Target, a bacterial GP-PDE domain-containing protein: MEIIKHRINLREDLASLSDEYGAEIDIRYHNNELVLHHDPFNHHDDKNLLTLEEFLSNWQNNKTLIFNIKSEGIENKCIELANKYNIKKWFFLDLSMPYFVKYINILRLEKNKGFNRDNLAVRFSDEEPIEYCKNFLDEVSWVWIDYFHLHPLNDITYKIFKDHKSKICLVSPELQGKDPKEIAELRKNFIDFEIDAVCTKYPDLWISEK

Starting design, a 66-residue minibinder: MFEDLSPEDQELIRDLVEEYSKKYNDPVSLYNLAYYYYYLRKGTPDDTREELRAKLARLIEYYYER

This is the structural model for those sequences.
Amino acid sequence: MEIIKHRINLREDLASLSDEYGAEIDIRYHNNELVLHHDPFNHHDDKNLLTLEEFLSNWQNNKTLIFNIKSEGIENKCIELANKYNIKKWFFLDLSMPYFVKYINILRLEKNKGFNRDNLAVRFSDEEPIEYCKNFLDEVSWVWIDYFHLHPLNDITYKIFKDHKSKICLVSPELQGKDPKEIAELRKNFIDFEIDAVCTKYPDLWISEK
Amino acid sequence: MFEDLSPEDQELIRDLVEEYSKKYNDPVSLYNLAYYYYYLRKGTPDDTREELRAKLARLIEYYYER
């Protein structure tokens, strides 16, 4: 299971990141640049922001990058930059549905446009049920599993994902404002499941023996 | 995709856009919701229009409050 550190948007976040971890980054279009920033900008927002290009130029490990897309229409530039810097493992998160469908259609109609199904993820949650996901499981490799109230991953939904050869990325509970103590219970409940990745603020709580 | 929806579905989506754009002081994407509505309905064909509306509302809240 790969551990992906949540919200590596600052230079100090990148500089302090262990090479054992992947990174999740939030990408926005701002002042004619692709910059790393989670929230919408206001009139007092930031000078000297970390650009996507600077981030990727300093990315030296073979772990997974999650590109959380916060602006529509930047996807081709993200693909271009990922290829320019030879980023081996990455996928888009939170594409708007028109763009998500657009990039699935590109894969159906064209081969090797500098990306593949391993670069796309469908959301699964207690609000985006398995029947919603089934529209996309043959088109994208990743399932991003989130929950708001009740965790939707169980023996039935796990089997469906494995039958489609999906890669499973979990959302750690604290990313939804839940108590980090819930991590231990999720690890126990999923002990017999092959989980491909987890996105977390607390890598140490997902490492074995805790 | 939005233009191809029934007048009732279009009204549902416009109402959500108006309500949540005011709530978050940010324009909620009409076409994004239209695509979500289409795929949720296709994936859960037994859901009522009211149930689908509630699902879209929770997804909008998720994207703004996460």

The site has a largely hydrophobic patch, formed by target M97, P98, V101, Y132 and F136, and a charged region that includes target D94, R123, E127, E128 and D146. In the starting design, binder helix 2 lies on the patch, while helix 3 and the final residue face the charges. All structures and binding effects described here are predictions, with no measurement behind them.

Each round makes substitutions in the incumbent, the best design so far, and is judged against it.

## Round 1

Q: What happens when the binder takes Y39L in helix 2 and R58I in helix 3?

A: Predicted affinity decreases. Binder Y39 rests against target M97, V101, Y132, N135 and F136, and R58 forms a salt bridge with target E127. The variant cannot be placed reliably, but leucine probably covers less of the patch, and isoleucine has no charge. Either could be responsible.

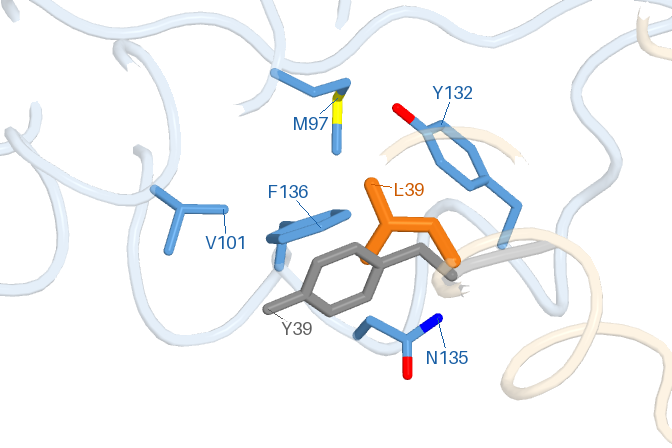
Y39L, overlaid on the incumbent's pose, with the old side chain gray, the new one orange and target M97, V101, Y132, N135 and F136 blue. The close-ups each come from a single predicted structure, whose polar contacts are dashed; the description keeps to bonds found in a majority of the models.

## Round 2

Q: What does R58M do on its own?

A: The variant is predicted to bind more weakly, and its position on the target is uncertain. Methionine keeps much of arginine's length but cannot pair with the charge of target E127, so a hydrophobic chain may suit this spot poorly.

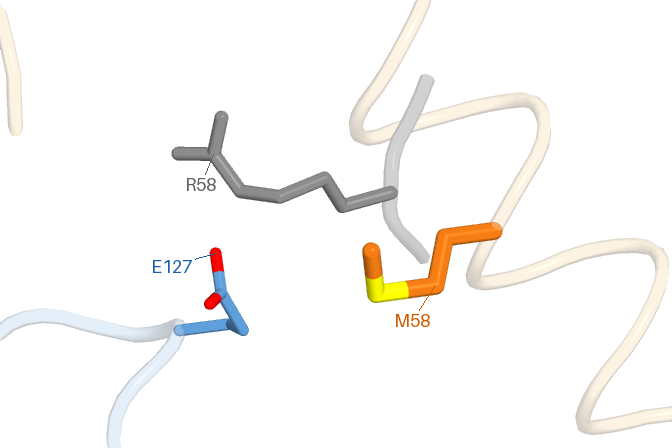
R58M beside target E127.

## Round 3

Q: How do N32I and K42N, both in helix 2, fare?

A: Computed binding goes down, and no dependable pose emerges. In the incumbent, N32 touches target S96 and hydrogen-bonds to the backbone of M97, while binder K42 leans on target N135. Isoleucine's side chain cannot make that hydrogen bond, a plausible cost, though K42N may contribute.

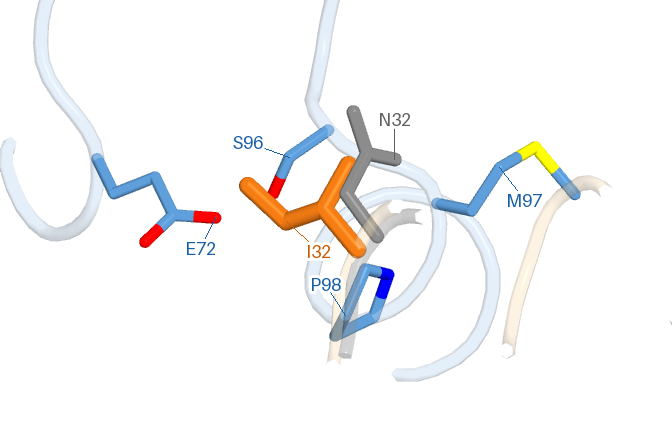
N32I, overlaid on the incumbent's pose, with target E72, S96, M97 and P98.

## Round 4

Q: Does R66K, at the binder's tail, make a difference?

A: Predicted affinity is about the same, so the starting design stays. Arginine forms salt bridges with target D94 and D146 but sits near the positive R123. Lysine keeps the D94 bridge, lies near target K70 instead, and bonds through its backbone to target R7 and H38. The gains and losses appear to cancel.

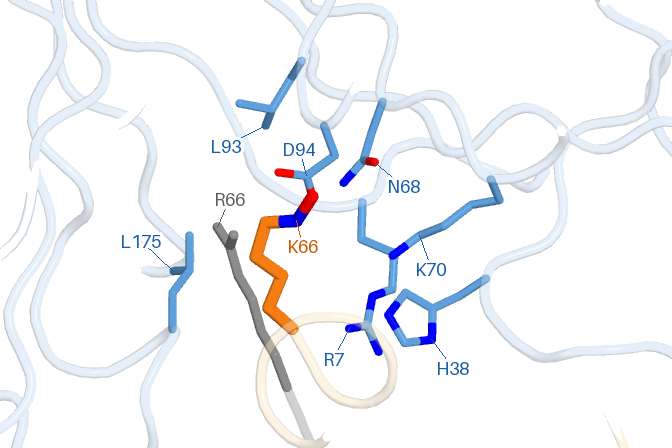
R66K among target R7, H38, K70 and D94.

## Round 5

Q: What follows from Y31F in helix 2 together with R58G?

A: The pair is predicted to be tolerated, with no gain, and is not kept. Either ring at binder position 31 only grazes target P98. Glycine gives up the bridge to target E127, while binder L59 now reaches that residue and binder Y36 hydrogen-bonds to target E128. These contacts, or Y31F, may compensate, so the bridge is evidently dispensable in some settings.

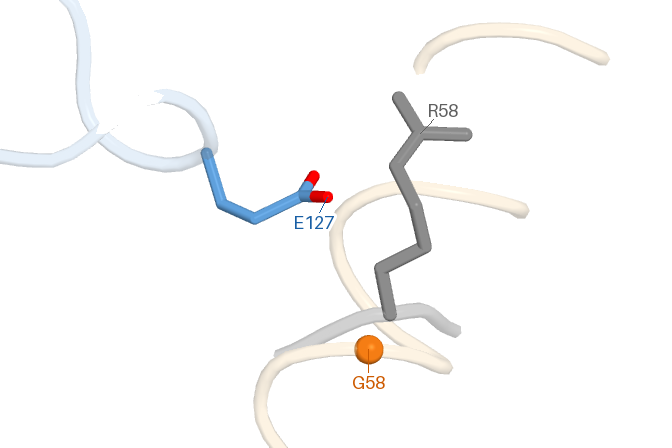
R58G beside target E127.

## Round 6

Q: What if two tyrosines change, with Y36R in helix 2 and Y63H in helix 3?

A: Predicted affinity increases, and this becomes the incumbent. Binder R36 still lies against target M97 but trades contact with Y132 for a salt bridge to E128. Arginine plausibly suits this border, offering a hydrocarbon stem to the patch and a charged tip to the acid. Binder position 63 leaves target D94 and bonds through its backbone to target K70, while binder Y62 loses its hydrogen bond to target R123. The credit cannot be divided between the substitutions.

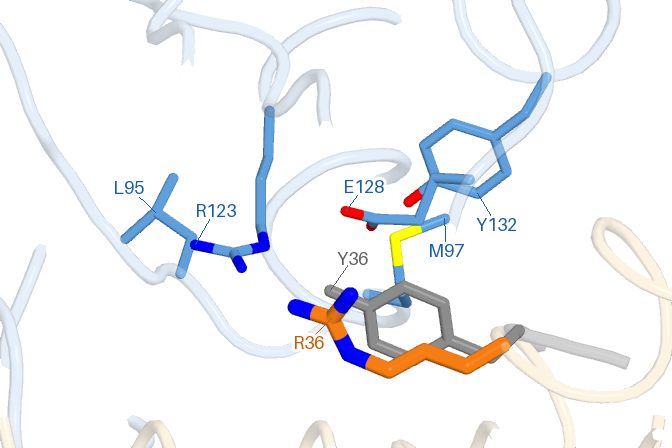
Y36R with target M97, R123, E128 and Y132.

## Round 7

Q: How does the binder respond to D26W, in the loop before helix 2, and L59Y in helix 3?

A: The modelled interaction gets much weaker. Binder D26 lies against target P40, and L59 just brushes target R123, E128 and F148. Both replacements are bulkier and may crowd the interface, but the variant has no trustworthy pose to confirm this.

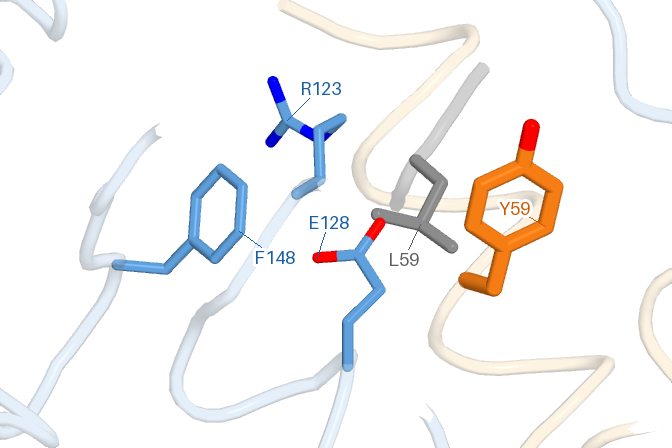
L59Y near target R123, E128 and F148.

## Round 8

Q: What about N32Y with K55M in helix 3?

A: The pair is predicted to be severely damaging, leaving the binding geometry unresolved. Binder K55 has only a glancing contact with target E127, whereas N32 bonds to the backbone of target M97. Tyrosine is probably too long to reproduce that bond. This agrees with round 3, although neither round changes N32 alone.

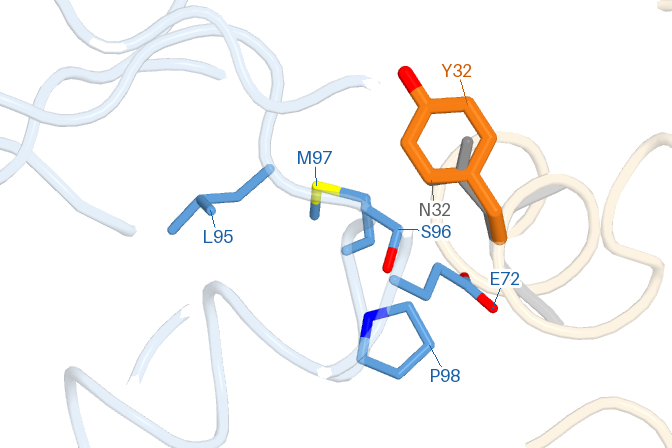
N32Y, overlaid on the incumbent's pose, with target E72, L95, S96, M97 and P98.

## Round 9

Q: What comes of Y31A, which replaces a ring with a methyl group?

A: The variant is predicted to bind far more tightly and becomes the incumbent. Alanine, like tyrosine, only skims target P98, so the local contacts do not explain the gain. Elsewhere, binder Y62 regains its hydrogen bond to target R123. Alanine favors helices, and it may steady helix 2 or let the binder settle more closely.

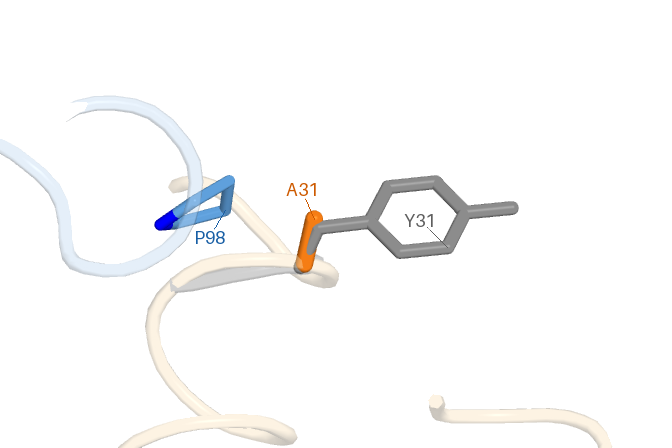
Y31A beside target P98.

## Round 10

Q: Where do T44F, in the loop after helix 2, and H63E lead?

A: Computed binding goes down. Binder F44 extends the contact with target P129 to E127 and E128. Binder E63 keeps the backbone bond to target K70 and pairs with R123, but also sits near the negative D94. Meanwhile, binder Y35, Y39 and L40 lose contact with target V101, N135 and E128, respectively. Repulsion or a displaced helix 2 may outweigh the additions.

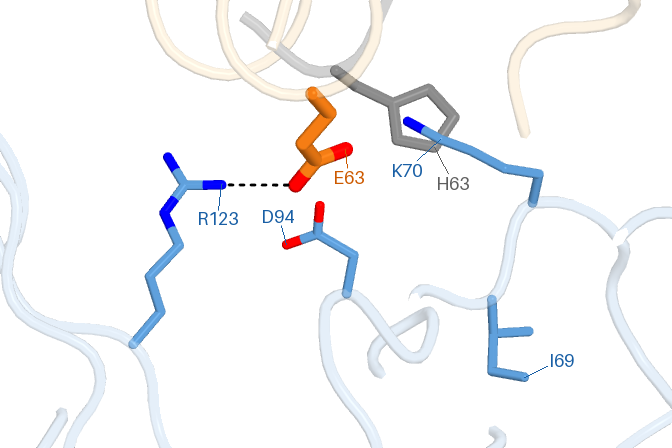
H63E among target I69, K70, D94 and R123.

## Round 11

Q: What is the effect of an aromatic ring at position 36, through R36F?

A: Predicted affinity decreases sharply. Phenylalanine touches target M97 and Y132, as tyrosine does in the starting design, and removes a positive charge near target R123. However, the salt bridge to target E128 disappears, along with binder L40's contact there. This single substitution suggests that the position needs polarity as well as packing.

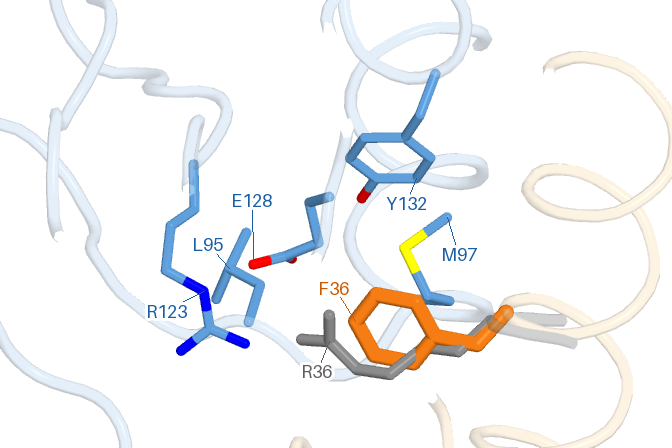
R36F with target M97, R123, E128 and Y132.

## Round 12

Q: How does A31Y combine with L59Q?

A: The modelled interaction gets weaker. Binder Q59 gains a hydrogen bond to target E128 but loses leucine's contact with F148, and binder Y62 lets go of target D146. The restored Y31 again hardly meets target P98. Given round 9, tyrosine is a likely cause, and glutamine's own effect remains unclear.

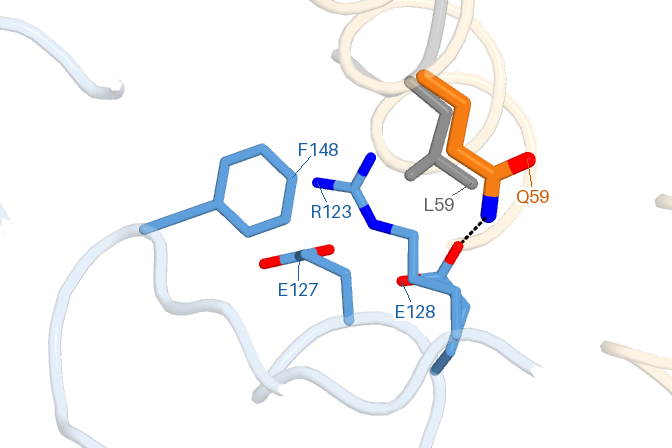
L59Q near target R123, E127, E128 and F148.

## Round 13

Q: Does I13L, in helix 1, matter?

A: It is predicted to be damaging. Neither side chain has a lasting contact with the target, and the only interface change, binder R36 moving away from target R123, does not explain the loss. Altered packing within the binder is one possibility.

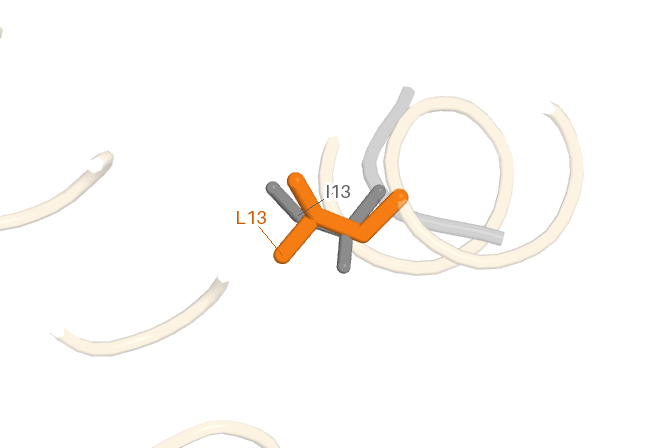
I13L, with no target residue close enough to draw.

## Round 14

Q: What do T44N in the loop and Y62R in helix 3 bring?

A: Computed binding goes up, and both pass into the incumbent. Binder R62 replaces tyrosine's hydrogen bonds to target R123 and D146 with a salt bridge to D146 and a bond to the Y147 backbone, still touching F148 and Q176. Binder N44 exchanges contact with target P129 for a hydrogen bond to the E127 backbone.

Further off, binder D26 pairs with target R28, and binder R36 switches from target E128 to the backbone of L95. Better matched polar groups may explain the gain, but neither substitution is isolated.

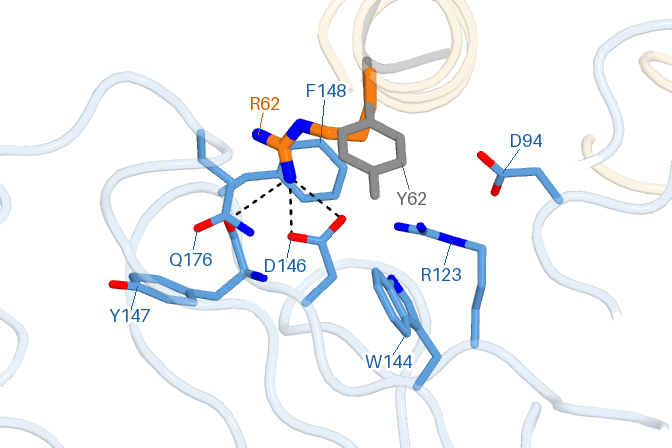
Y62R with target R123, D146, Y147, F148 and Q176.

## Round 15

Q: What results from Y24R in helix 1 and G43N at the end of helix 2?

A: The variant is predicted to bind much more weakly. Binder position 24 scarcely reaches target P40 either way. Binder N43 meets target E131, but N44 and K55 lose their hold on target E127, and binder R36 returns from target L95 to E128. Asparagine may reshape the adjoining loop, although Y24R could also be at fault.

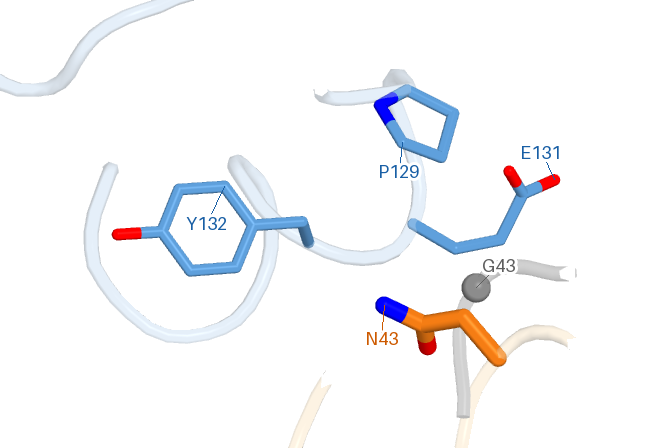
G43N beside target P129, E131 and Y132.

## Round 16

Q: And G43F, paired with R66H?

A: Computed binding holds roughly level, and the incumbent stays. Binder F43 lies against target P129, E131 and Y132, so there is room for a side chain here, though binder N44 again loses its bond to target E127. Binder H66 gives up the bridges to target D94 and D146 and touches V171 and L175. New packing may offset the lost polar contacts.

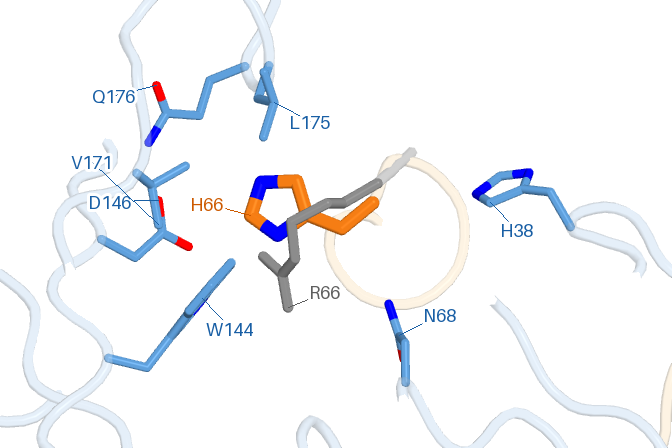
R66H among target H38, W144, D146, V171 and L175.

## Round 17

Q: How do the neighboring substitutions Y35Q and R36H turn out?

A: They are predicted to be tolerated, without advantage, and are not kept. Binder Q35 retains target M97 and P98 but loses V101, and binder H36 stays on target M97 without the bond to L95. New hydrogen bonds from binder K42 and R62 to target N135 and Q176, respectively, may compensate. Histidine's polarity might also distinguish it from phenylalanine.

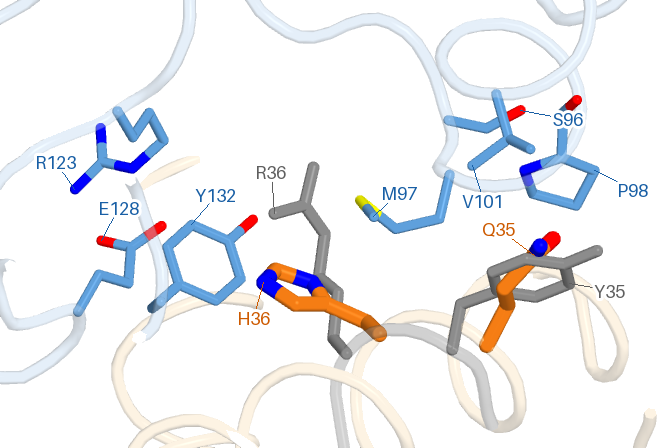
R36H and Y35Q with target M97, P98, V101, E128 and Y132.

## The resulting design

The best design comes from round 14 and carries Y31A, Y36R, T44N, Y62R and Y63H. It is predicted to bind far more tightly than the start, with a confidently modelled interface.

Its sequence: MFEDLSPEDQELIRDLVEEYSKKYNDPVSLANLAYRYYYLRKGNPDDTREELRAKLARLIERHYER

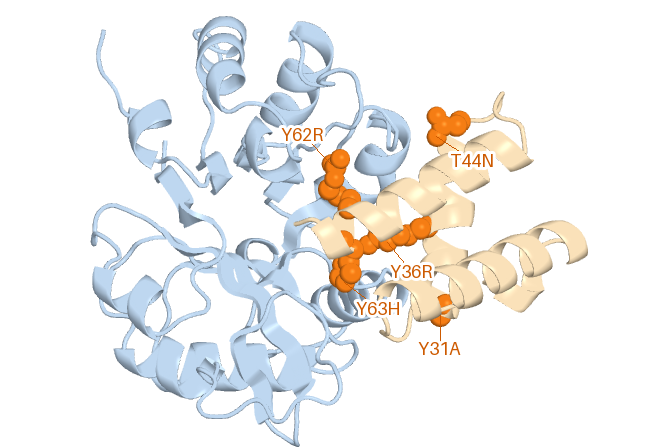
The whole final complex, with the target pale blue, the binder pale orange and side chains that differ from the start as orange spheres.

## What this target wants

The predictions favor a helix that covers the patch around target M97 with binder Y35 and Y39, while N32 and R36 hydrogen-bond to the target backbone. The clearest single-substitution evidence supports alanine over tyrosine at binder position 31 and arginine over phenylalanine at 36. Support for N32 and Y39 comes only from paired changes, and position 35 accepts glutamine alongside R36H.

In the charged region, the favored design sets binder R58 against target E127, R62 against target D146, and R66 against target D94 and D146, with binder N44 bonding to the target backbone. Binder position 66 is comparatively forgiving, accepting lysine or, alongside G43F, histidine.

The predictions disfavor methionine at binder position 58 and leucine at 13, away from the interface. With less certainty, they also disfavor hydrophobic or aromatic replacements at 32, large rings at 26 and 59, an acid at 63, and Y24R with G43N. Added contacts alone do not ensure higher predicted affinity, since they can come at the cost of others across the interface.